Scientist: The target is endoribonuclease YbeY from Helicobacter pylori: MLEIDNQTPLESDFLSLEKIANVLAPTQTIELVLVSDETMREINRDSRGCDYATDVLSFPLEAIPHTPLGSVVINMPLAQESALKLGHRLEDEIALLFIHGVLHLLGYDHEKDKGEQRQKESELIKTFNLPLSLIERAQD

The starting minibinder is: SLRTLETVFQRIREMKRFYRERLAERGFVLEDALGLARRGDGGPDDGATNFYFLFPDGRRVRIVASGPTMEATLERAVAKARRARQ

This is the structural model for those sequences.
Amino acid sequence: MLEIDNQTPLESDFLSLEKIANVLAPTQTIELVLVSDETMREINRDSRGCDYATDVLSFPLEAIPHTPLGSVVINMPLAQESALKLGHRLEDEIALLFIHGVLHLLGYDHEKDKGEQRQKESELIKTFNLPLSLIERAQD
Amino acid sequence: SLRTLETVFQRIREMKRFYRERLAERGFVLEDALGLARRGDGGPDDGATNFYFLFPDGRRVRIVASGPTMEATLERAVAKARRARQ
């Protein structure tokens, strides 16, 4: 189950995210919060000690019955800027960031998993008919 | 919506409290824990929690640990903190 809280005036189609969440976490809730650049900066400062905005943050929760898997926070203005720059739709950029964030909630770590995260991202891009150009984006 | 930005900040505070309380049970004073979120771009120090300890001798020591869960990360931080205190 996916719960979405859009704190920005920017709109997007989130239907693909619900499908992705149902595949990756069929028995758990994922919380998605869409924020401004300034709000992302505040969250990044408080959680990581970094006083700058980034594109996505993931907050895994302890595995306790009836607790969400975690929260994914996406910088909507930055996602829009990146989509325009790279020539794809905002909803596609959000989907890539969401996939990345959820894989972190599931414990993927690209530094330790020897490419398993990249492989999983590529599989999901293909499975959900996202633009194949995102596969190049997900690789080095 | 029923979800708000305050929920994210509340979760950050709860994660810091989790570490502070459990480390206190093990005899450690934690000043702060950072790196509580995973970032998308994989920048420097991403994927690890930075624990800032205050030891009884007055030293402030940064200990870096990671794990698939908060419990695993905590246990690794405890092991490293015990060595650093000696």
């Amino acid at each position: 189950m996916l719960e979405i809280d859009n704190q920005t005036p920017l709109e997007s189609d989130f239907l693909s995210l619900e499908k992705i969440a149902n595949v990756l976490a069929p028995t758990q809730t994922i919380e998605l919060v869409l924020v401004s650049d300034e709000t992302m900066r505040e969250i990044n400062r408080d959680s990581r000690g970094c006083d700058y905005a980034t594109d996505v943050l993931s907050f895994p929760l302890e595995a306790i019955p009836h607790t969400p898997l975690g929260s994914v926070v996406i910088n909507m203005p930055l996602a829009q800027e990146s989509a325009l720059k790279l020539g794809h739709r905002l909803e596609d950029e959000i989907a890539l960031l969401f996939i990345h964030g959820v894989l972190h909630l599931l414990g993927y770590d690209h530094e330790k998993d020897k490419g398993e995260q990249r492989q999983k991202e590529s599989e999901l891009i293909k499975t959900f008919n996202l633009p194949l150009s995102l596969i190049e984006r997900a690789q080095d | 919506s029923l979800r708000t930005l305050e929920t994210v900040f509340q979760r950050i505070r709860e994660m810091k409290r989790f570490y502070r309380e459990r480390l206190a049970e093990r005899g450690f004073v934690l000043e702060d824990a950072l790196g509580l979120a995973r970032r998308g771009d994989g920048g420097p120090d991403d994927g690890a929690t930075n624990f800032y300890f205050l030891f009884p001798d007055g030293r402030r020591v940064r200990i870096v640990a990671s794990g698939p869960t908060m419990e695993a990360t905590l246990e690794r931080a405890v092991a490293k903190a015990r060595r650093a205190r000696q």

All structures and binding outcomes here are computed predictions, not measurements.

How would you categorise the binder substitution isoleucine 12 to histidine: affinity-enhancing, affinity-reducing or neutral?

Colleague: Strongly affinity-reducing, by prediction. Ile12, in the binder's first helix, rests against the target's Asp46, Ser47 and Phe59. With histidine, no reliable complex emerges, which suggests that a polar ring suits this spot poorly. The starting design remains our reference.

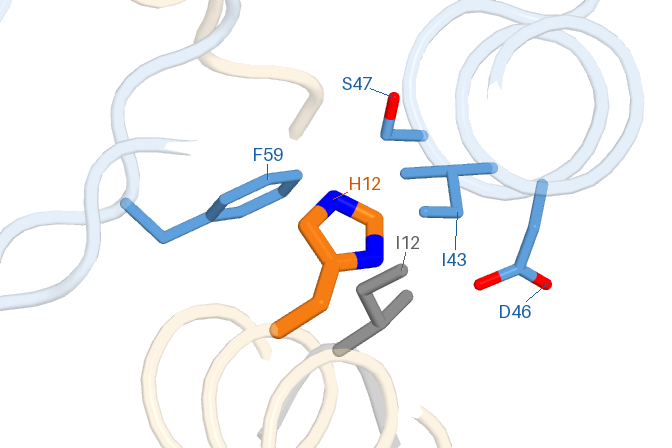
Isoleucine 12 to histidine, with the old side chain gray, the new one orange, and target residues Ile43, Asp46, Ser47 and Phe59 blue. Each close-up shows one of several predicted models, with close polar atoms joined by dashes; only those that persist from model to model count as bonds in the text.

Scientist: Do glycine 40 to histidine and aspartate 41 to tyrosine together weaken or strengthen the binder's grip?

Colleague: Neither; the predicted grip is essentially unchanged. In this binder loop, His40 trades glycine's backbone hydrogen bond to target Val56 for packing against Val56 and His100. Asp41 only grazes target Thr54 and Asp55, whereas tyrosine reaches Asp140. Gains and losses may cancel, and neither substitution is kept.

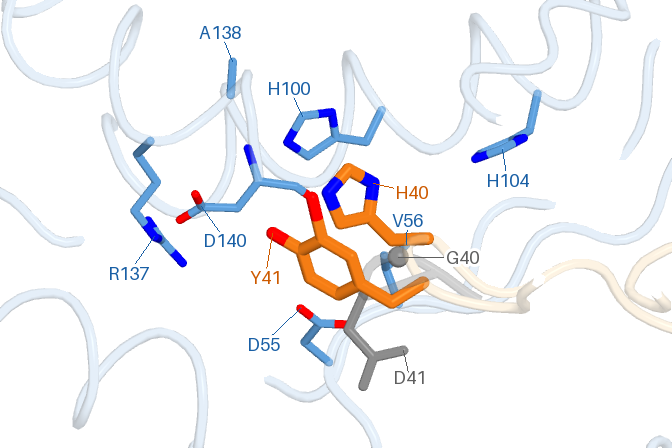
Glycine 40 to histidine and aspartate 41 to tyrosine, with target Asp55, Val56, His100 and Asp140.

Scientist: In which direction does threonine 4 to isoleucine push binding?

Colleague: Sharply upward, in the prediction. This first-helix position keeps its backbone hydrogen bond to target Asp5 and now packs against Glu3, Asp5, Glu31 and Val33. The larger hydrophobic side chain probably covers those target strands better. Elsewhere, binder Arg38 and Met70 gain hydrogen bonds, while Val8 loses some packing. This variant becomes the reference.

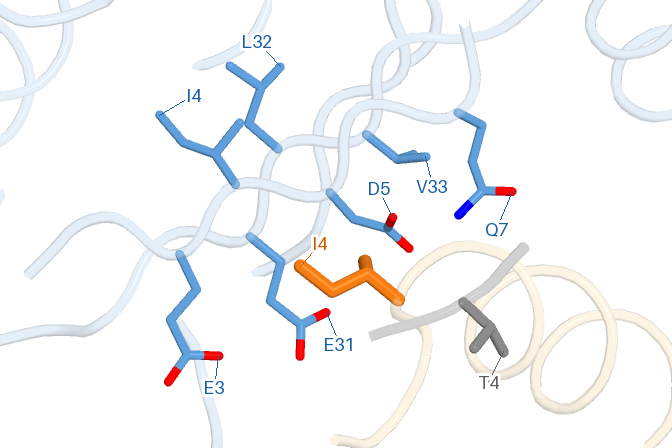
Threonine 4 to isoleucine, with target Glu3, Asp5, Glu31 and Val33.

Scientist: Evaluate the effect on affinity of arginine 39 to alanine with glycine 43 to leucine.

Colleague: Predicted affinity increases. On the binder's second strand, Ala39 gives up a hydrogen bond to target Thr54 and a salt bridge to Asp55, but still touches Arg48. Binder Leu43, in a loop, adds only faint contact with target Arg48 and Cys50. Removing a positive charge beside Arg48 may help, though neither substitution is tested alone. Both enter the reference.

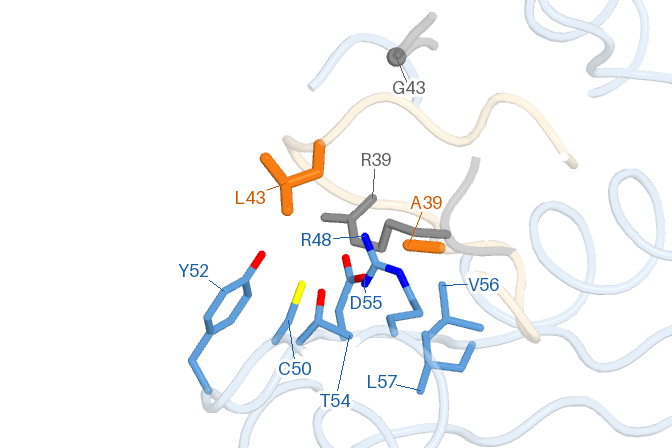
Arginine 39 to alanine and glycine 43 to leucine, with target Arg48, Cys50, Thr54 and Asp55.

Scientist: How would you categorise arginine 38 to serine with leucine 43 to proline?

Colleague: As strongly affinity-reducing in the model. Binder Ser38 retains the backbone pairing with target Ser58 and contact with His104, but loses arginine's hydrogen bond to the His104 backbone. Pro43 merely brushes target Arg48. Shorter reach or a stiffer loop could be responsible, despite a new salt bridge from binder Asp46 to that arginine.

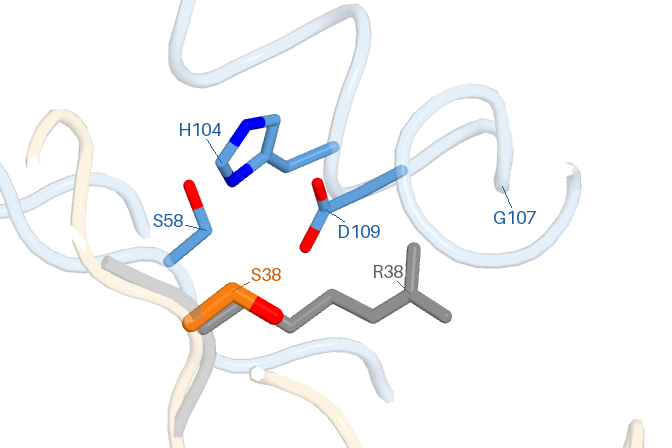
Arginine 38 to serine, with target Ser58, His104 and Asp109.

Scientist: Does arginine 11 to glutamine with leucine 43 to tryptophan loosen or tighten the grip?

Colleague: It is predicted to loosen it greatly. Arg11, in the first helix, forms a salt bridge with target Glu31, hydrogen-bonds to Ser71 and lies against Leu61. The variant has no dependable bound arrangement, so contacts cannot tell us whether the lost charge or the bulky tryptophan matters more.

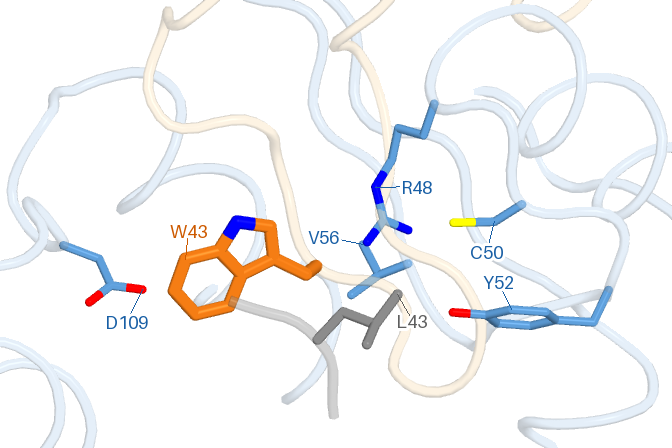
Leucine 43 to tryptophan, laid onto the reference pose, with target Arg48, Cys50 and Tyr52.

Scientist: Which way do phenylalanine 9 to tyrosine and arginine 11 to isoleucine move binding?

Colleague: Far downward, as modelled. Binder Tyr9 stays against target Ile43 and hydrogen-bonds to Glu42. Ile11 meets target Phe59 and Leu61 but cannot make arginine's polar links to Glu31 and Ser71. Hydrophobic contact may be a poor replacement for those, although the tyrosine could also contribute.

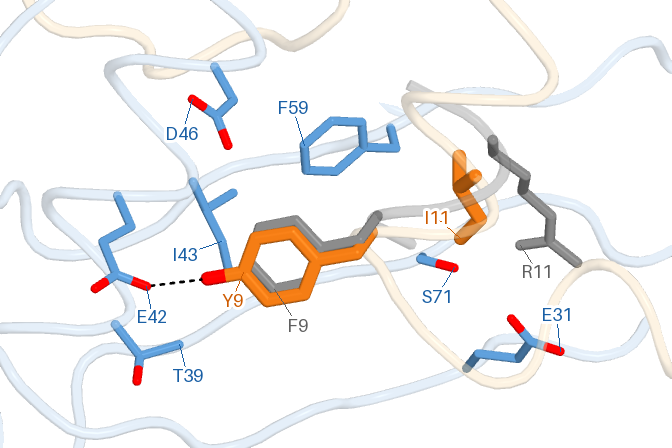
Phenylalanine 9 to tyrosine and arginine 11 to isoleucine, with target Glu31, Glu42, Ile43, Phe59 and Ser71.

Scientist: What do arginine 3 to serine and glycine 40 to threonine do to affinity?

Colleague: Computed affinity increases. Binder Gly40 only skims target His100 and His104, while threonine hydrogen-bonds to Asp55 and packs against Val56 and His100. Its hydroxyl and methyl groups seem suited to this mixed surface. Binder position 3 hardly touches the target either way, but Ser3 may share the credit. Both substitutions join the reference.

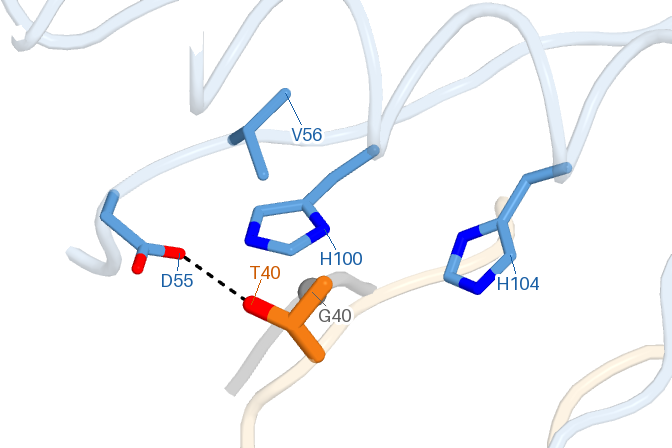
Glycine 40 to threonine, with target Asp55, Val56, His100 and His104.

Scientist: Categorise leucine 34 to tyrosine with aspartate 46 to glutamine, both on the binder.

Colleague: Strongly affinity-reducing, by prediction. Leu34, on the first strand, sits against target Arg48 and Gly49. Tyrosine spreads onto target Asp46 and Ser47 too, but binder Leu36 loses its backbone hydrogen bond to Ser47, so the ring may be displacing its neighbours. Binder loop position 46 makes only marginal contact before and after, and its share is unclear.

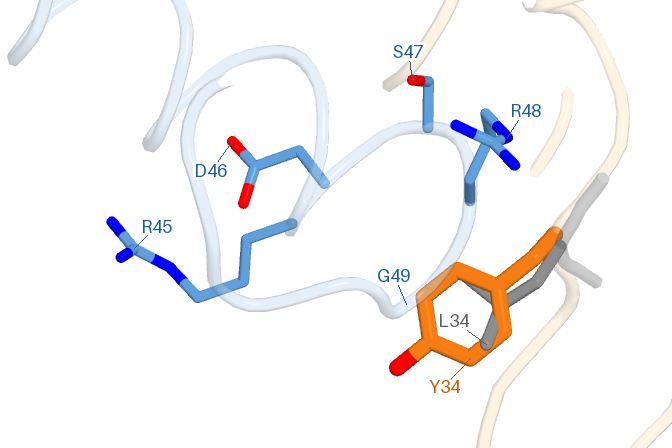
Leucine 34 to tyrosine, with target Asp46, Ser47, Arg48 and Gly49.

Scientist: Does phenylalanine 9 to glutamate weaken or strengthen the grip?

Colleague: It weakens the predicted grip. The binder's ring lies on Glu42 and Ile43 of a target helix, whereas glutamate finds no lasting contact. Lost hydrophobic packing is a likely cause, perhaps with repulsion from Glu42.

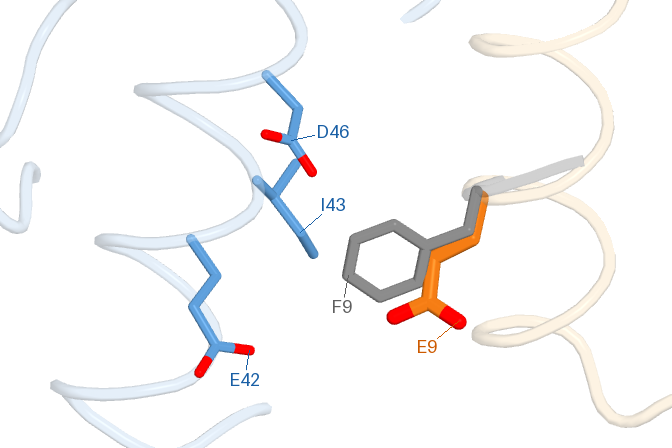
Phenylalanine 9 to glutamate, with target Glu42, Ile43 and Asp46.

Scientist: Where does alanine 37 to glutamine push binding?

Colleague: Steeply downward in the model. Ala37, on the second strand, tucks against target Arg48 and Phe59. Glutamine keeps only Phe59, and neighbouring binder Leu36 loses its packing against target Ser47. The site seems too tight for a long polar side chain.

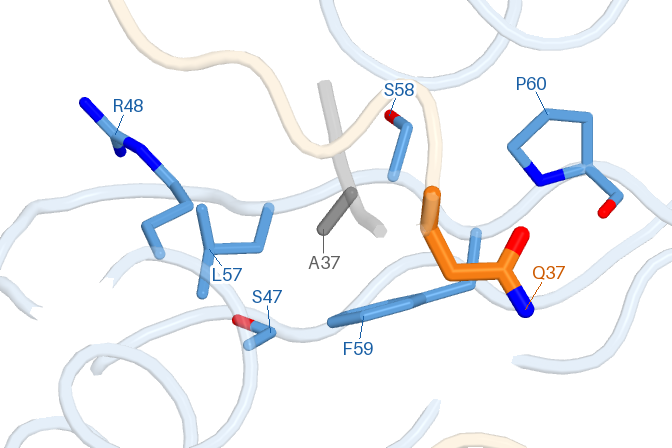
Alanine 37 to glutamine, with target Ser47, Arg48 and Phe59.

Scientist: Evaluate arginine 11 to methionine with the binder's aspartate 46 to asparagine.

Colleague: Predicted affinity decreases greatly. Met11 reaches target Phe59, but the links to Glu31 and Ser71 disappear, along with contact to Leu61. Binder Asn46 loses just a glancing contact with target His104. Length without charge appears insufficient at position 11, though the two effects are not separated.

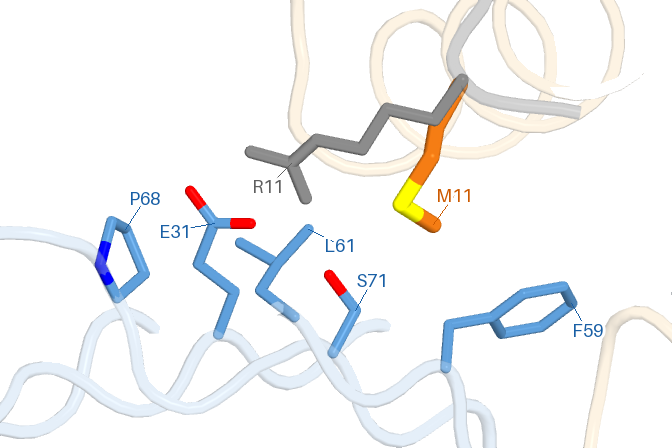
Arginine 11 to methionine, with target Glu31, Phe59, Leu61 and Ser71.

Scientist: Which category fits arginine 38 to serine with alanine 39 to aspartate?

Colleague: Strongly affinity-reducing, as computed. Binder Asp39 gains a salt bridge to target Arg48. Ser38 keeps its backbone pairing with target Ser58, but loses contact with Pro60 and a hydrogen bond to the Tyr108 backbone. Both variants containing Ser38 fare badly, which suggests, without proving, that arginine's reach matters.

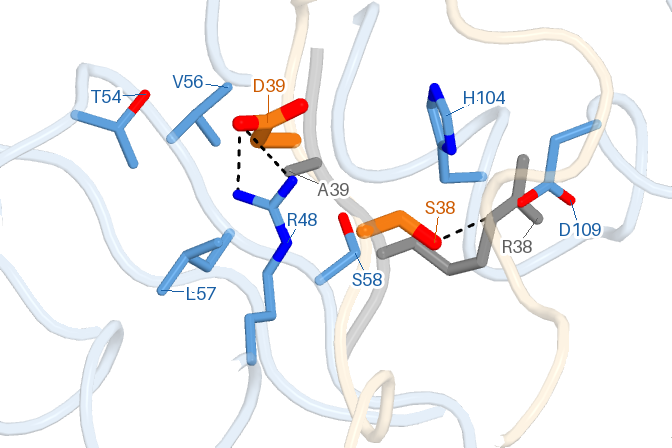
Arginine 38 to serine and alanine 39 to aspartate, with target Arg48, Ser58 and His104.

Scientist: Does leucine 34 to aspartate tighten or loosen the grip?

Colleague: It loosens the modelled grip a great deal. Binder Asp34 touches target Arg48 without forming a salt bridge and no longer covers Gly49. Farther away, binder Thr69 and Met70 both let go of target Glu62. Position 34 seems to need nonpolar packing, even beside a positive charge.

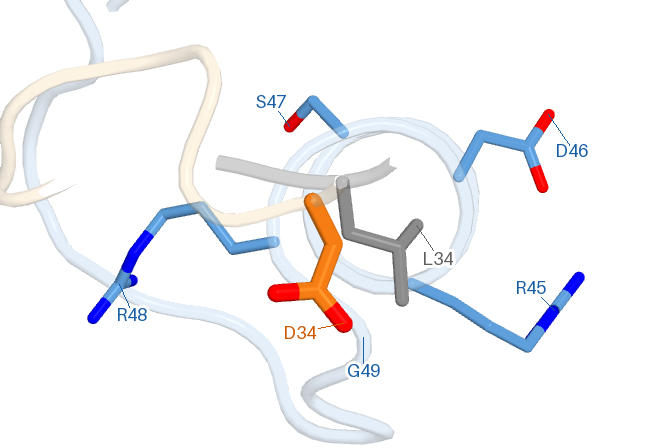
Leucine 34 to aspartate, with target Arg48 and Gly49.

Scientist: In which direction do leucine 5 to histidine and leucine 34 to phenylalanine take binding?

Colleague: Far downward, by prediction. In the first helix, His5 keeps the backbone hydrogen bond to target Asp5 and contact with Gln7, but loses Val33 and Thr39. Binder Phe34 adds target Asp46 to leucine's contacts. The cost could come from lost packing at position 5, an awkward ring at 34, or both.

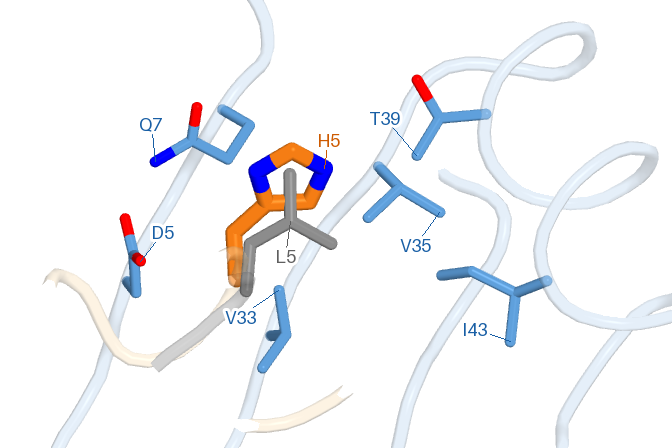
Leucine 5 to histidine, with target Asp5, Gln7, Val33 and Thr39.

Scientist: How does affinity respond to isoleucine 4 to threonine with arginine 11 to serine?

Colleague: It is expected to fall sharply. Binder Thr4 still meets target Asp5, Glu31 and Val33, but not Glu3. Ser11 scarcely reaches target Leu61 and forms neither of arginine's polar links. Both side chains shrink, and either could account for the drop.

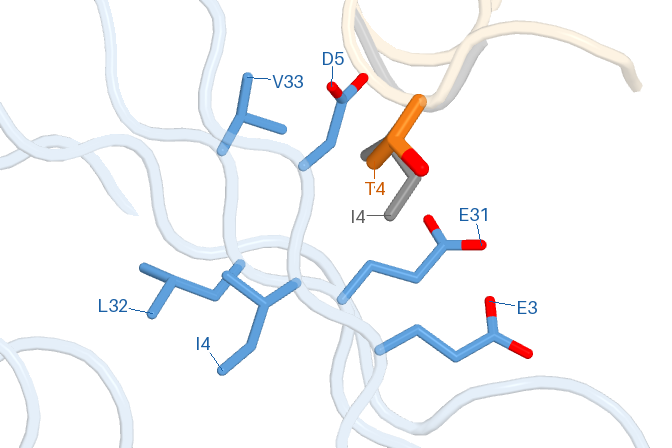
Isoleucine 4 to threonine, with target Glu3, Asp5, Glu31 and Val33.

Scientist: How would you categorise isoleucine 4 to asparagine?

Colleague: As strongly affinity-reducing in the prediction. Binder Asn4 preserves the backbone hydrogen bond to target Asp5 but loses packing against Glu3 and Val33. As asparagine is polar and not much smaller, this supports a need for hydrophobic surface here. The reference keeps isoleucine.

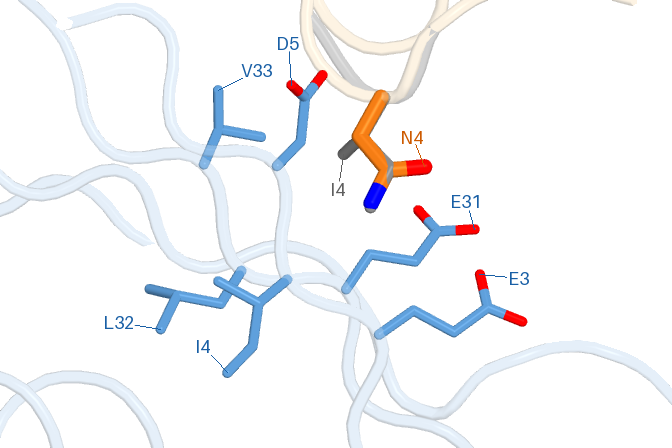
Isoleucine 4 to asparagine, with target Glu3, Asp5, Glu31 and Val33.

Scientist: Which design ranks best overall?

Colleague: The one combining arginine 3 to serine, threonine 4 to isoleucine, arginine 39 to alanine, glycine 40 to threonine and glycine 43 to leucine. Its interface is confidently modelled, and its predicted binding is far better than the starting design's.

Its sequence is: SLSILETVFQRIREMKRFYRERLAERGFVLEDALGLARATDGLPDDGATNFYFLFPDGRRVRIVASGPTMEATLERAVAKARRARQ

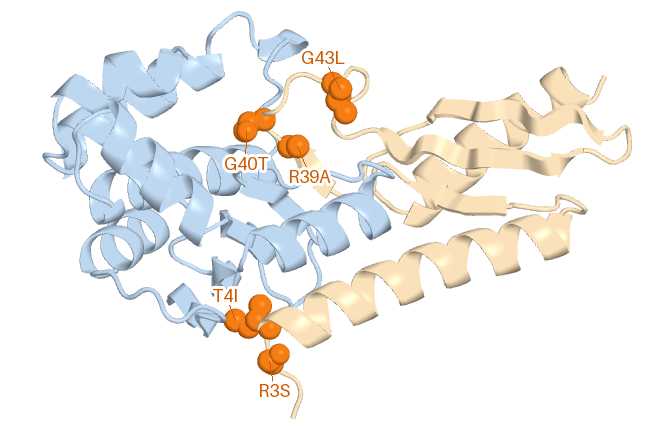
The whole final complex, with the target pale blue, the binder pale orange, and side chains that differ from the start as orange spheres.

Scientist: What does this target want from a binder?

Colleague: The predictions favor a helix with a hydrophobic face: Ile4 over the target strands around Val33, Phe9 against target Ile43, and Ile12 against target Phe59. Single substitutions support each of these. Paired substitutions also point to binder Leu5, and to Arg11 as a long, positive partner for target Glu31 and Ser71.

Alongside the helix, they favor backbone hydrogen bonds from binder Gly35 and Leu36 to target Ser47, and from binder Arg38 to target Ser58. That stretch of the binder does best with aliphatic Leu34 and small Ala37. Less certainly, it benefits from arginine's length at 38, a small neutral residue at 39, and threonine at 40 facing target Asp55 and Val56.

The predictions argue against polar residues on the helix's hydrophobic face, a long side chain at 37, aspartate or possibly aromatic rings at 34, and giving up Arg11 or Arg38 in exchange for contacts elsewhere.